# Editing a helical minibinder against a dehydratase-family protein

The target is a dihydroxy-acid/6-phosphogluconate dehydratase C-terminal domain-containing protein from Asticcacaulis, possibly represented here by just one domain.

Target: MNAQTRIIDPAAFSSSNFVILHGSLSPEGCVMTGGGFERDPHEARTRVFAMESDAIAGIEQGRVAHGEAIVIAAADDAEMSAIFAAIETAGLRDIALISNGRFAPSSNGIVIGHVGKAIRYVQNFDTLTIDIKNRRIDIDADIVARRNDAPRETKVKNGFAPMGKYAALMAEAAAAEASSY

Starting binder, 63 residues: NPKEKEKKQLKRDIKVVRRILKSYRKELKKKGLPPKERKSLQSDINMFENILRILEEKLEALS

Structure prediction before any mutation:
């Protein structure tokens, strides 16, 4: 419906363009902007990408379907804008971009940001349930179990882990698929 | 009670927004932040400060 209203002037901003969600994907709370989906609650299958260029390639190659959620652990505003341009060019509807990076609410599309540590354990083809009316975002995966099964976390001395647990899992999955061919 | 549920939800929302602002303000204090990134970060802070003000006003109106 027409509940999606973008803020052009920050002084005119309203809470109808901004929803805070809690749930198994984001126990501490995350921020959703960009209006809502065709249905509420919305079920979104996840498509996980390591970085902006991977997501754009996936969109262009038809690997993202209507209503799915694109998950990138950290994407900034410029990267989000580029991905939404690709979504628009591909004619995809009801796509959410899920990230833990810094973002500003914008009119480019549906963003769910500041998700927290759970984003590290999202895998391709998980199912998210995004329930705007009840202010929830839940995932069908057992995040606690995935965290417990992952290698033990260690502090990152330089503030960035080049092969963090999520990135390492994705690299191993890609390598396994390549060698099976 | 609908009014008490709304108050509780606003308090939760405020907590989330304050958490985000605290993180952004900490980043803003780092030395060596490029001018373009500093301007962008300040713009994001201003937006979330406006959101926080709106939420706090709604909560006060319910008290």
């Amino acid at each position: 419906m027409n509940a999606q209203t973008r803020i052009i002037d920050p002084a005119a901003f309203s809470s109808s363009n901004f929803v805070i969600l809690h749930g198994s994907l984001s126990p501490e709370g995350c921020v959703m902007t960009g209006g809502g989906f065709e249905r509420d609650p919305h079920e979104a299958r996840t498509r996980v990408f390591a970085m902006e260029s991977d997501a754009i390639a996936g969109i262009e190659q038809g690997r993202v379907a209507h209503g799915e959620a694109i998950v990138i652990a950290a994407a900034d505003d410029a990267e989000m804008s580029a991905i939404f341009a690709a979504i628009e060019t591909a004619g995809l509807r009801d796509i959410a971009l899920i990230s833990n990076g810094r973002f500003a609410p914008s009119s480019n599309g549906i963003v769910i940001g500041h998700v927290g540590k759970a984003i590290r354990y999202v895998q391709n083809f998980d199912t998210l349930t995004i329930d705007i009316k009840n202010r929830r975002i839940d995932i069908d995966a057992d995040i606690v179990a995935r965290r417990n099964d992952a290698p033990r976390e260690t502090k990152v001395k330089n503030g960035f882990a080049p092969m963090g647990k999520y990135a390492a899992l994705m690299a191993e999955a890609a390598a396994a698929e390549a060698s099976s061919y | 009670n609908p009014k008490e549920k709304e108050k509780k939800q606003l308090k939760r929302d405020i907590k989330v927004v304050r958490r985000i602002l605290k993180s952004y303000r900490k980043e803003l204090k780092k030395k060596g932040l490029p001018p373009k990134e500093r301007k962008s970060l300040q713009s994001d802070i201003n937006m979330f400060e406006n959101i926080l003000r709106i939420l706090e006003e709604k909560l006060e109106a319910l008290s």

The target's site combines strand residues, including F18, I20, H22 and R135, with loop residues such as E28, G29, R102, F103 and H114. Binder helices 1 and 2 face it. All structures and binding changes here are computed predictions, not observations.

## R19->M and I20->V

On helix 1, R19 hydrogen-bonds to the backbone of target E28 and G29, while I20 rests against target H114. The call for this pair is that predicted binding is sharply down. No reliable pose emerges, though methionine cannot reproduce arginine's hydrogen bonds.

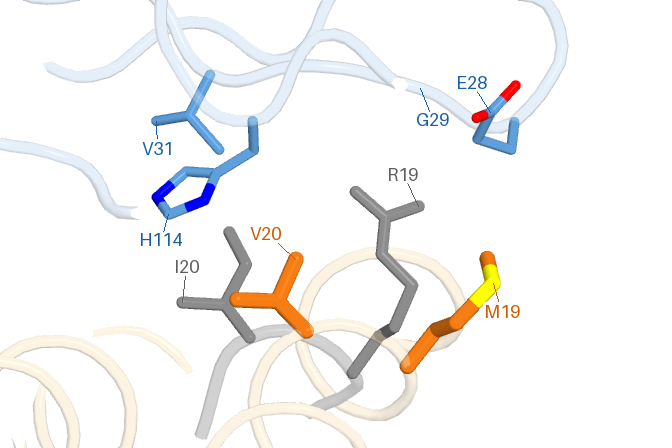
R19->M and I20->V near target E28, G29 and H114, with old side chains gray, new ones orange and target residues blue. Dashes in these pictures mark polar contacts in a single prediction; the text follows the consensus of the predictions, so the two can differ.

## M47->F and N50->Q

On helix 2, M47 touches target P105, and N50 grazes target P10 and A11. This mutant is predicted to bind more tightly than the running best, and replaces it. In a shifted pose, F47 meets target R6, I8, F18 and P105, while Q50 and I51 reach target I8. Broader nonpolar packing plausibly helps.

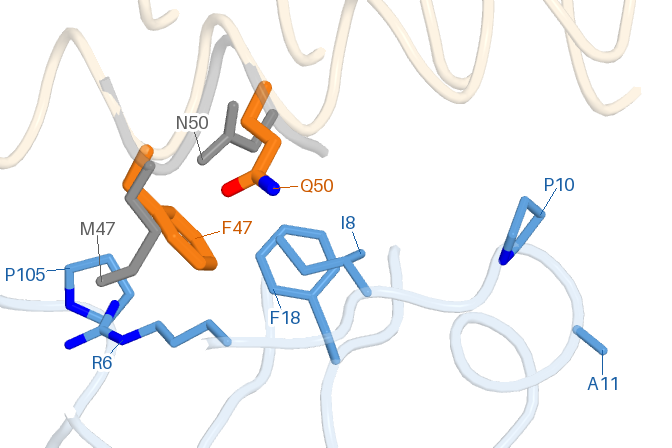
M47->F and N50->Q with target R6, I8, F18 and P105.

## Q9->D, R12->N, Q50->Y and K58->N

Binder Q9 grazes target R135, R12 touches target H22, Q50 meets target I8, and K58 has no steady partner. Against the running best, this mutant ranks lower for predicted binding. Y50 moves to target P10, N12 only brushes target H22, and I51 leaves target I8. The lost packing may be the cost.

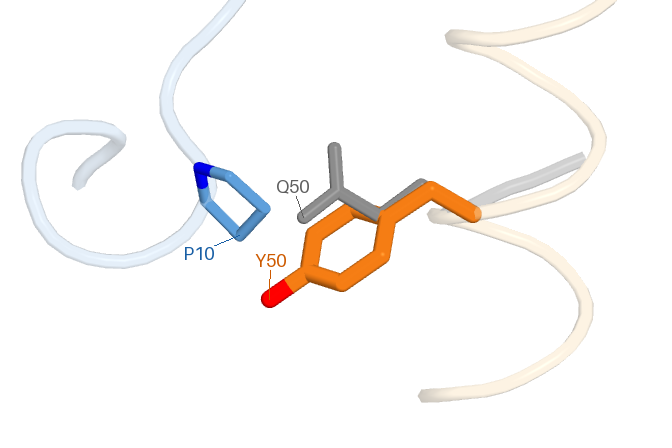
Q50->Y beside target P10, with the old binder overlaid on the new pose.

## R19->Y and Y24->Q

Binder R19 bonds to the target backbone and pairs with target E28; Y24, also on helix 1, hydrogen-bonds to target H114. The predicted consequence for complex formation is a large loss. The mutant cannot be placed confidently, perhaps because these polar anchors are gone.

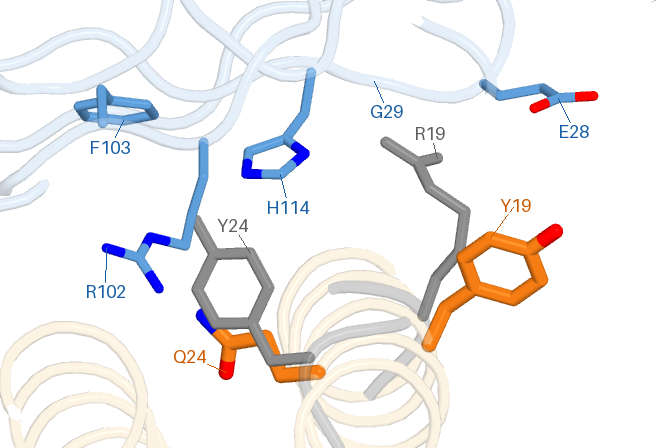
R19->Y and Y24->Q overlaid on the earlier pose, near target E28, G29 and H114.

## D44->W and F47->Y

On helix 2, D44 forms a salt bridge with target R102, and F47 lies against the patch around target F18. Here the call is that predicted binding is down. The binder docks differently, with W44 against target G101, R102, H114 and F160, and Y47 against target R102. These contacts apparently do not repay those surrendered.

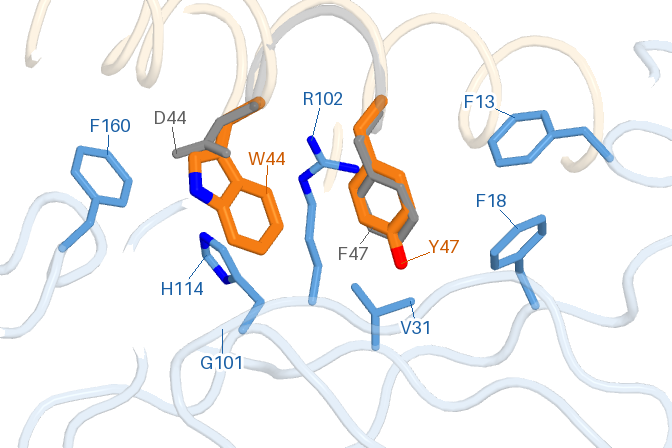
D44->W and F47->Y near target R102, H114 and F160, with the old binder overlaid on the new pose.

## R12->Y, D13->Q, Y24->N and I54->M

Binder R12 touches target H22, D13 pairs with target R135, Y24 bonds to target H114, and I54 meets target I8 and P10. This mutant is expected to bind more loosely than the running best. The pose shifts, and Y12 and N24 hydrogen-bond to target H22 and Y166, respectively. However, R19 loses its backbone bonds to target E28 and G29, which may outweigh the additions.

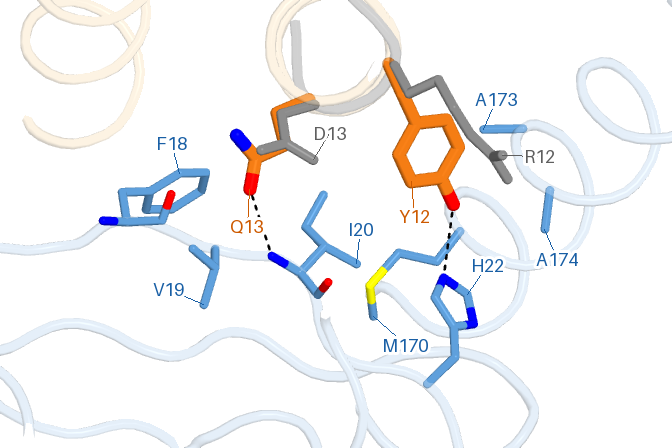
R12->Y and D13->Q near target I20, H22 and A173, with the old binder overlaid on the new pose.

## I20->S and F47->I

Binder I20 leans on target H114, and F47 on target R6, I8, F18 and P105. Beside the running best, this mutant ranks far lower for computed binding. In a different pose, S20 bonds to the backbone of target F13, and I47 scarcely reaches the target. Shrinking both side chains probably removes packing that positions the helices.

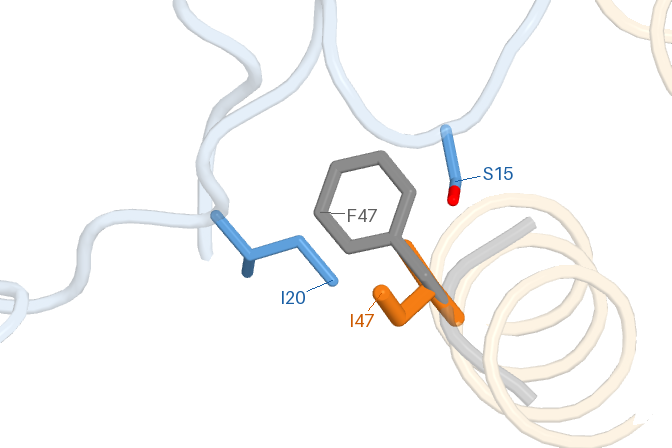
F47->I near target S15 and I20, with the old binder overlaid on the new pose.

## Y24->F and F47->Y

Binder Y24 hydrogen-bonds to target H114, while F47 covers the largely nonpolar patch around target F18. For complex formation, the model predicts a large loss. It gives no dependable pose. One edit removes a hydroxyl and the other adds one where burial could be costly; either might be responsible.

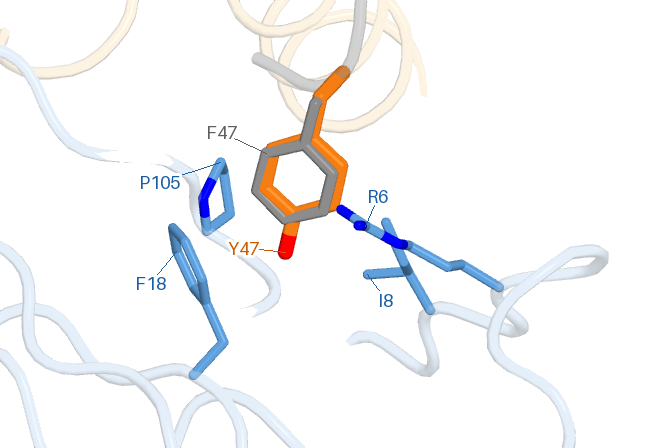
F47->Y overlaid on the earlier pose, near target R6, I8, F18 and P105.

## R19->M and F47->Y

Binder R19 holds the backbone of target E28, G29 and H114, and F47 occupies the same patch. The prediction calls binding down. M19 has no stable contact, Y47 retains only target I8, and V16 leaves target G29. Both helices seem to lose grip.

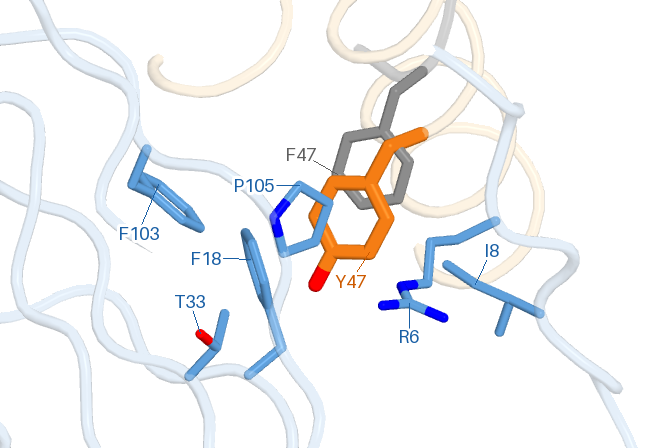
F47->Y with target R6, I8, F18 and P105.

## R12->S, S40->M, F48->M and Q50->R

Binder R12 touches target H22. On helix 2, S40 hydrogen-bonds to target R102, F48 meets target F18 and V31, and Q50 meets target I8. Modelled binding is looser than for the running best. As the pose shifts, M40 reaches target D76 and D77, but S12 and M48 make only glancing contact and R50 nothing steady. Thinner packing is a plausible cause.

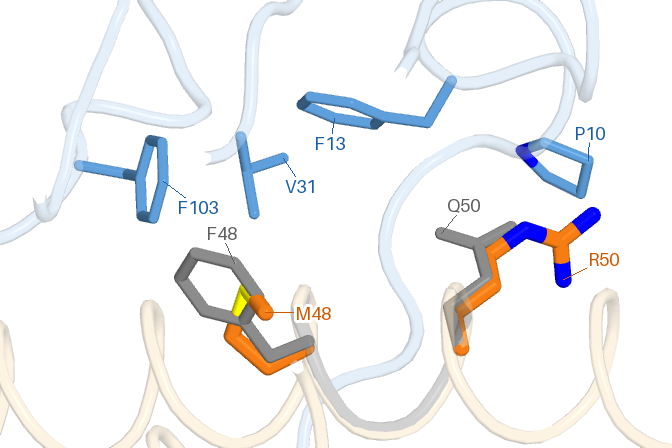
Q50->R and F48->M near target P10, F13, V31 and F103, with the old binder overlaid on the new pose.

## V16->N and Q50->D

V16, on helix 1, nestles against target I20 and G29, and Q50 touches target I8. This mutant ranks far below the running best for predicted binding. No trustworthy pose results, but asparagine and aspartate are probably poor partners for these nonpolar surfaces.

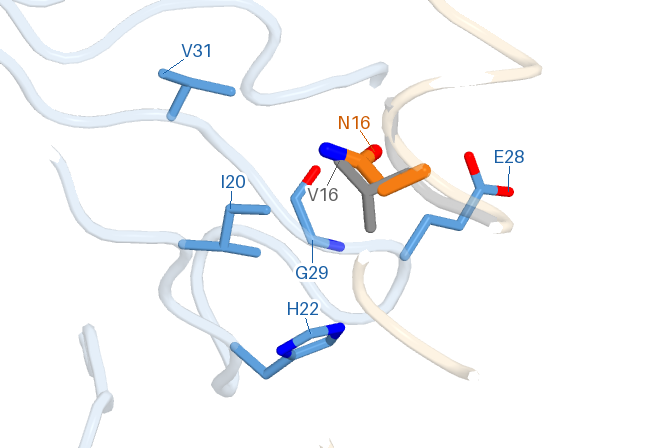
V16->N overlaid on the earlier pose, near target I20 and G29.

## Q9->R and F48->L

Q9, on helix 1, grazes target R135, and F48 lies against target F18 and V31. The predicted effect on complex formation is a gain, so both edits carry forward. L48 touches target F18 and F103, and Y24 also reaches target F103. R9 rests against target R135 despite their like charges. Leucine may fit better while staying hydrophobic, but neither edit is tested alone.

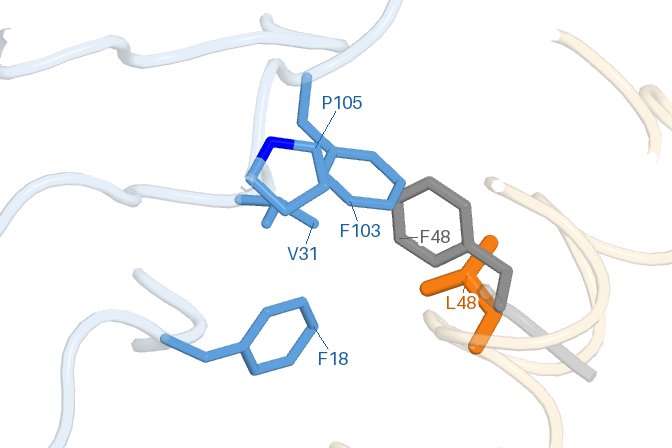
F48->L with target F18, V31 and F103.

## K5->R and L41->A

K5, on helix 1, has no steady partner; L41, on helix 2, touches target R102. The call is that predicted binding is flat, and the running best stays. R5 remains unengaged and A41 only skims target R102. In the shifted pose, D44 trades its salt bridge for a backbone bond to target F103, so gains and losses may cancel.

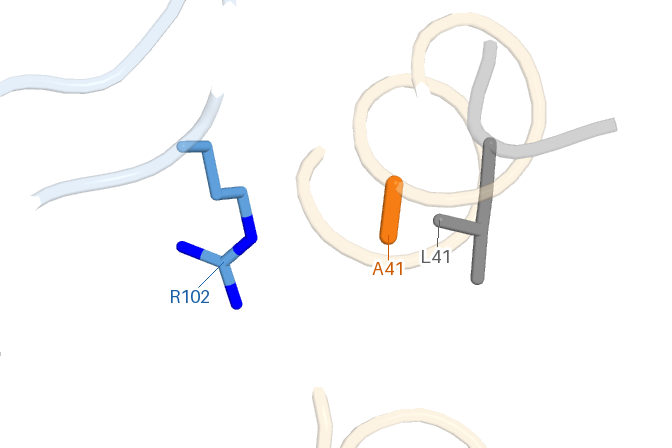
L41->A beside target R102.

## D44->N and L55->A

Binder D44 pairs with target R102, while L55, farther along helix 2, has no stable contact. The mutant is predicted to hold more loosely than the running best. N44 bonds to the backbone of target F103, but the salt bridge goes, and Y24 loses its bond to target H114 as the pose shifts. These losses together may explain the result.

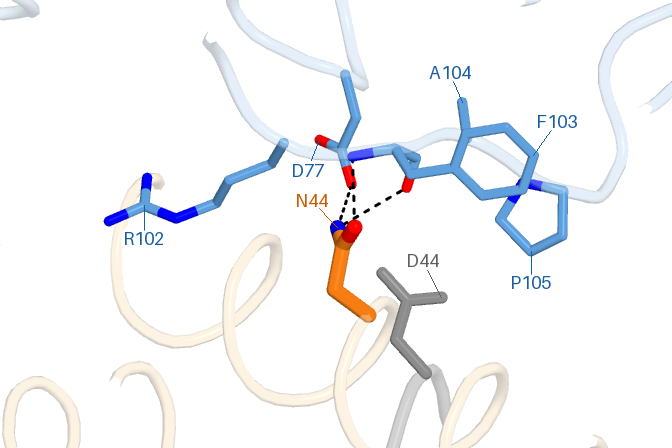
D44->N with target D77, R102 and F103.

## D13->E, E37->Q, S40->G and D44->Q

On helix 1, D13 touches target I20. On helix 2, E37 grazes target R102, S40 hydrogen-bonds to target D77 and R102, and D44 pairs with target R102. This mutant ranks above the running best for predicted binding and takes its place.

With the pose shifted, the longer E13 forms a salt bridge with target R135. Q37 touches target D77, G40 makes little contact, and Q44 bonds to the backbone of target F103. Binder I54 and L55 reach target F18. Removing negative charge near target D77 may help, but the N44 mutant also removes charge, makes the same backbone bond and fares worse, so credit belongs to the combination.

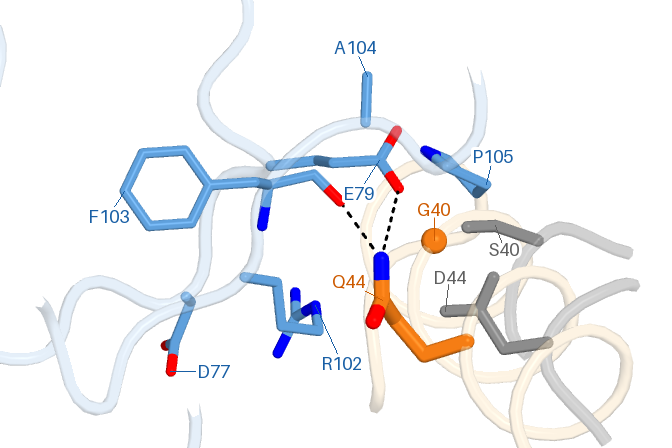
D44->Q and S40->G with target D77, E79, R102 and F103.

## I20->F and Q50->A

Binder I20 touches target H114, and Q50 now has no steady partner. The computed consequence for complex formation is a large loss. F20 contacts target V31 and H114, but the pose shifts, V16 leaves target I20, and R19 loses its bond to target G29. The ring may fit poorly where isoleucine's shape suits the site.

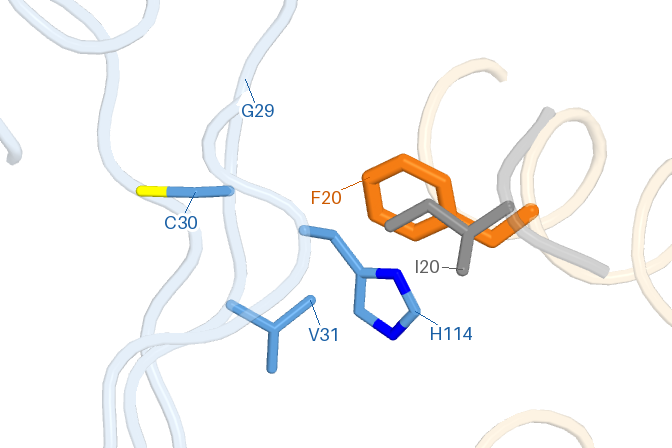
I20->F with target G29, V31 and H114.

## The overall best design

The best design carries Q9->R, D13->E, E37->Q, S40->G, D44->Q, M47->F, F48->L and N50->Q. Its predicted binding is far better than the starting binder's, and its interface is confidently modelled.

Final binder: NPKEKEKKRLKREIKVVRRILKSYRKELKKKGLPPKQRKGLQSQINFLEQILRILEEKLEALS

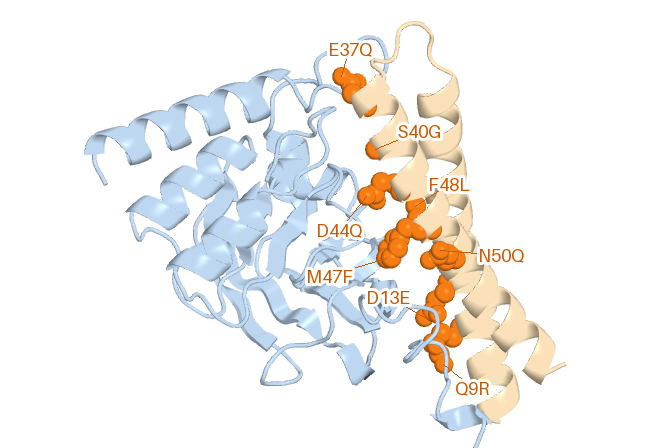
The final complex, with the target pale blue, the binder pale orange and side chains that differ from the start as orange spheres.

## What this target wants

Every mutant combines edits, so preferences at single positions are inferences. On helix 1, the predictions favor a compact nonpolar V16 against target I20 and G29, R19 donating hydrogen bonds to the backbone of target E28 and G29, and binder I20 and Y24 at target H114. An acidic E13 complements target R135.

On helix 2, they favor hydrophobic F47 and L48, with F47 finally resting on target F13 and T33, and I51, I54 and L55 gathered around target F18. Neutral Q37 and Q44 suit the region around target D77 and R102, at least alongside E13 and G40.

The predictions disfavor replacing binder R19 or Y24, making V16 polar, or putting tyrosine at position 47. Every mutant that replaces binder I20, whether with a smaller or a larger side chain, shows a large predicted loss. New contacts appear to be a poor trade when they pull helix 1 off its anchors.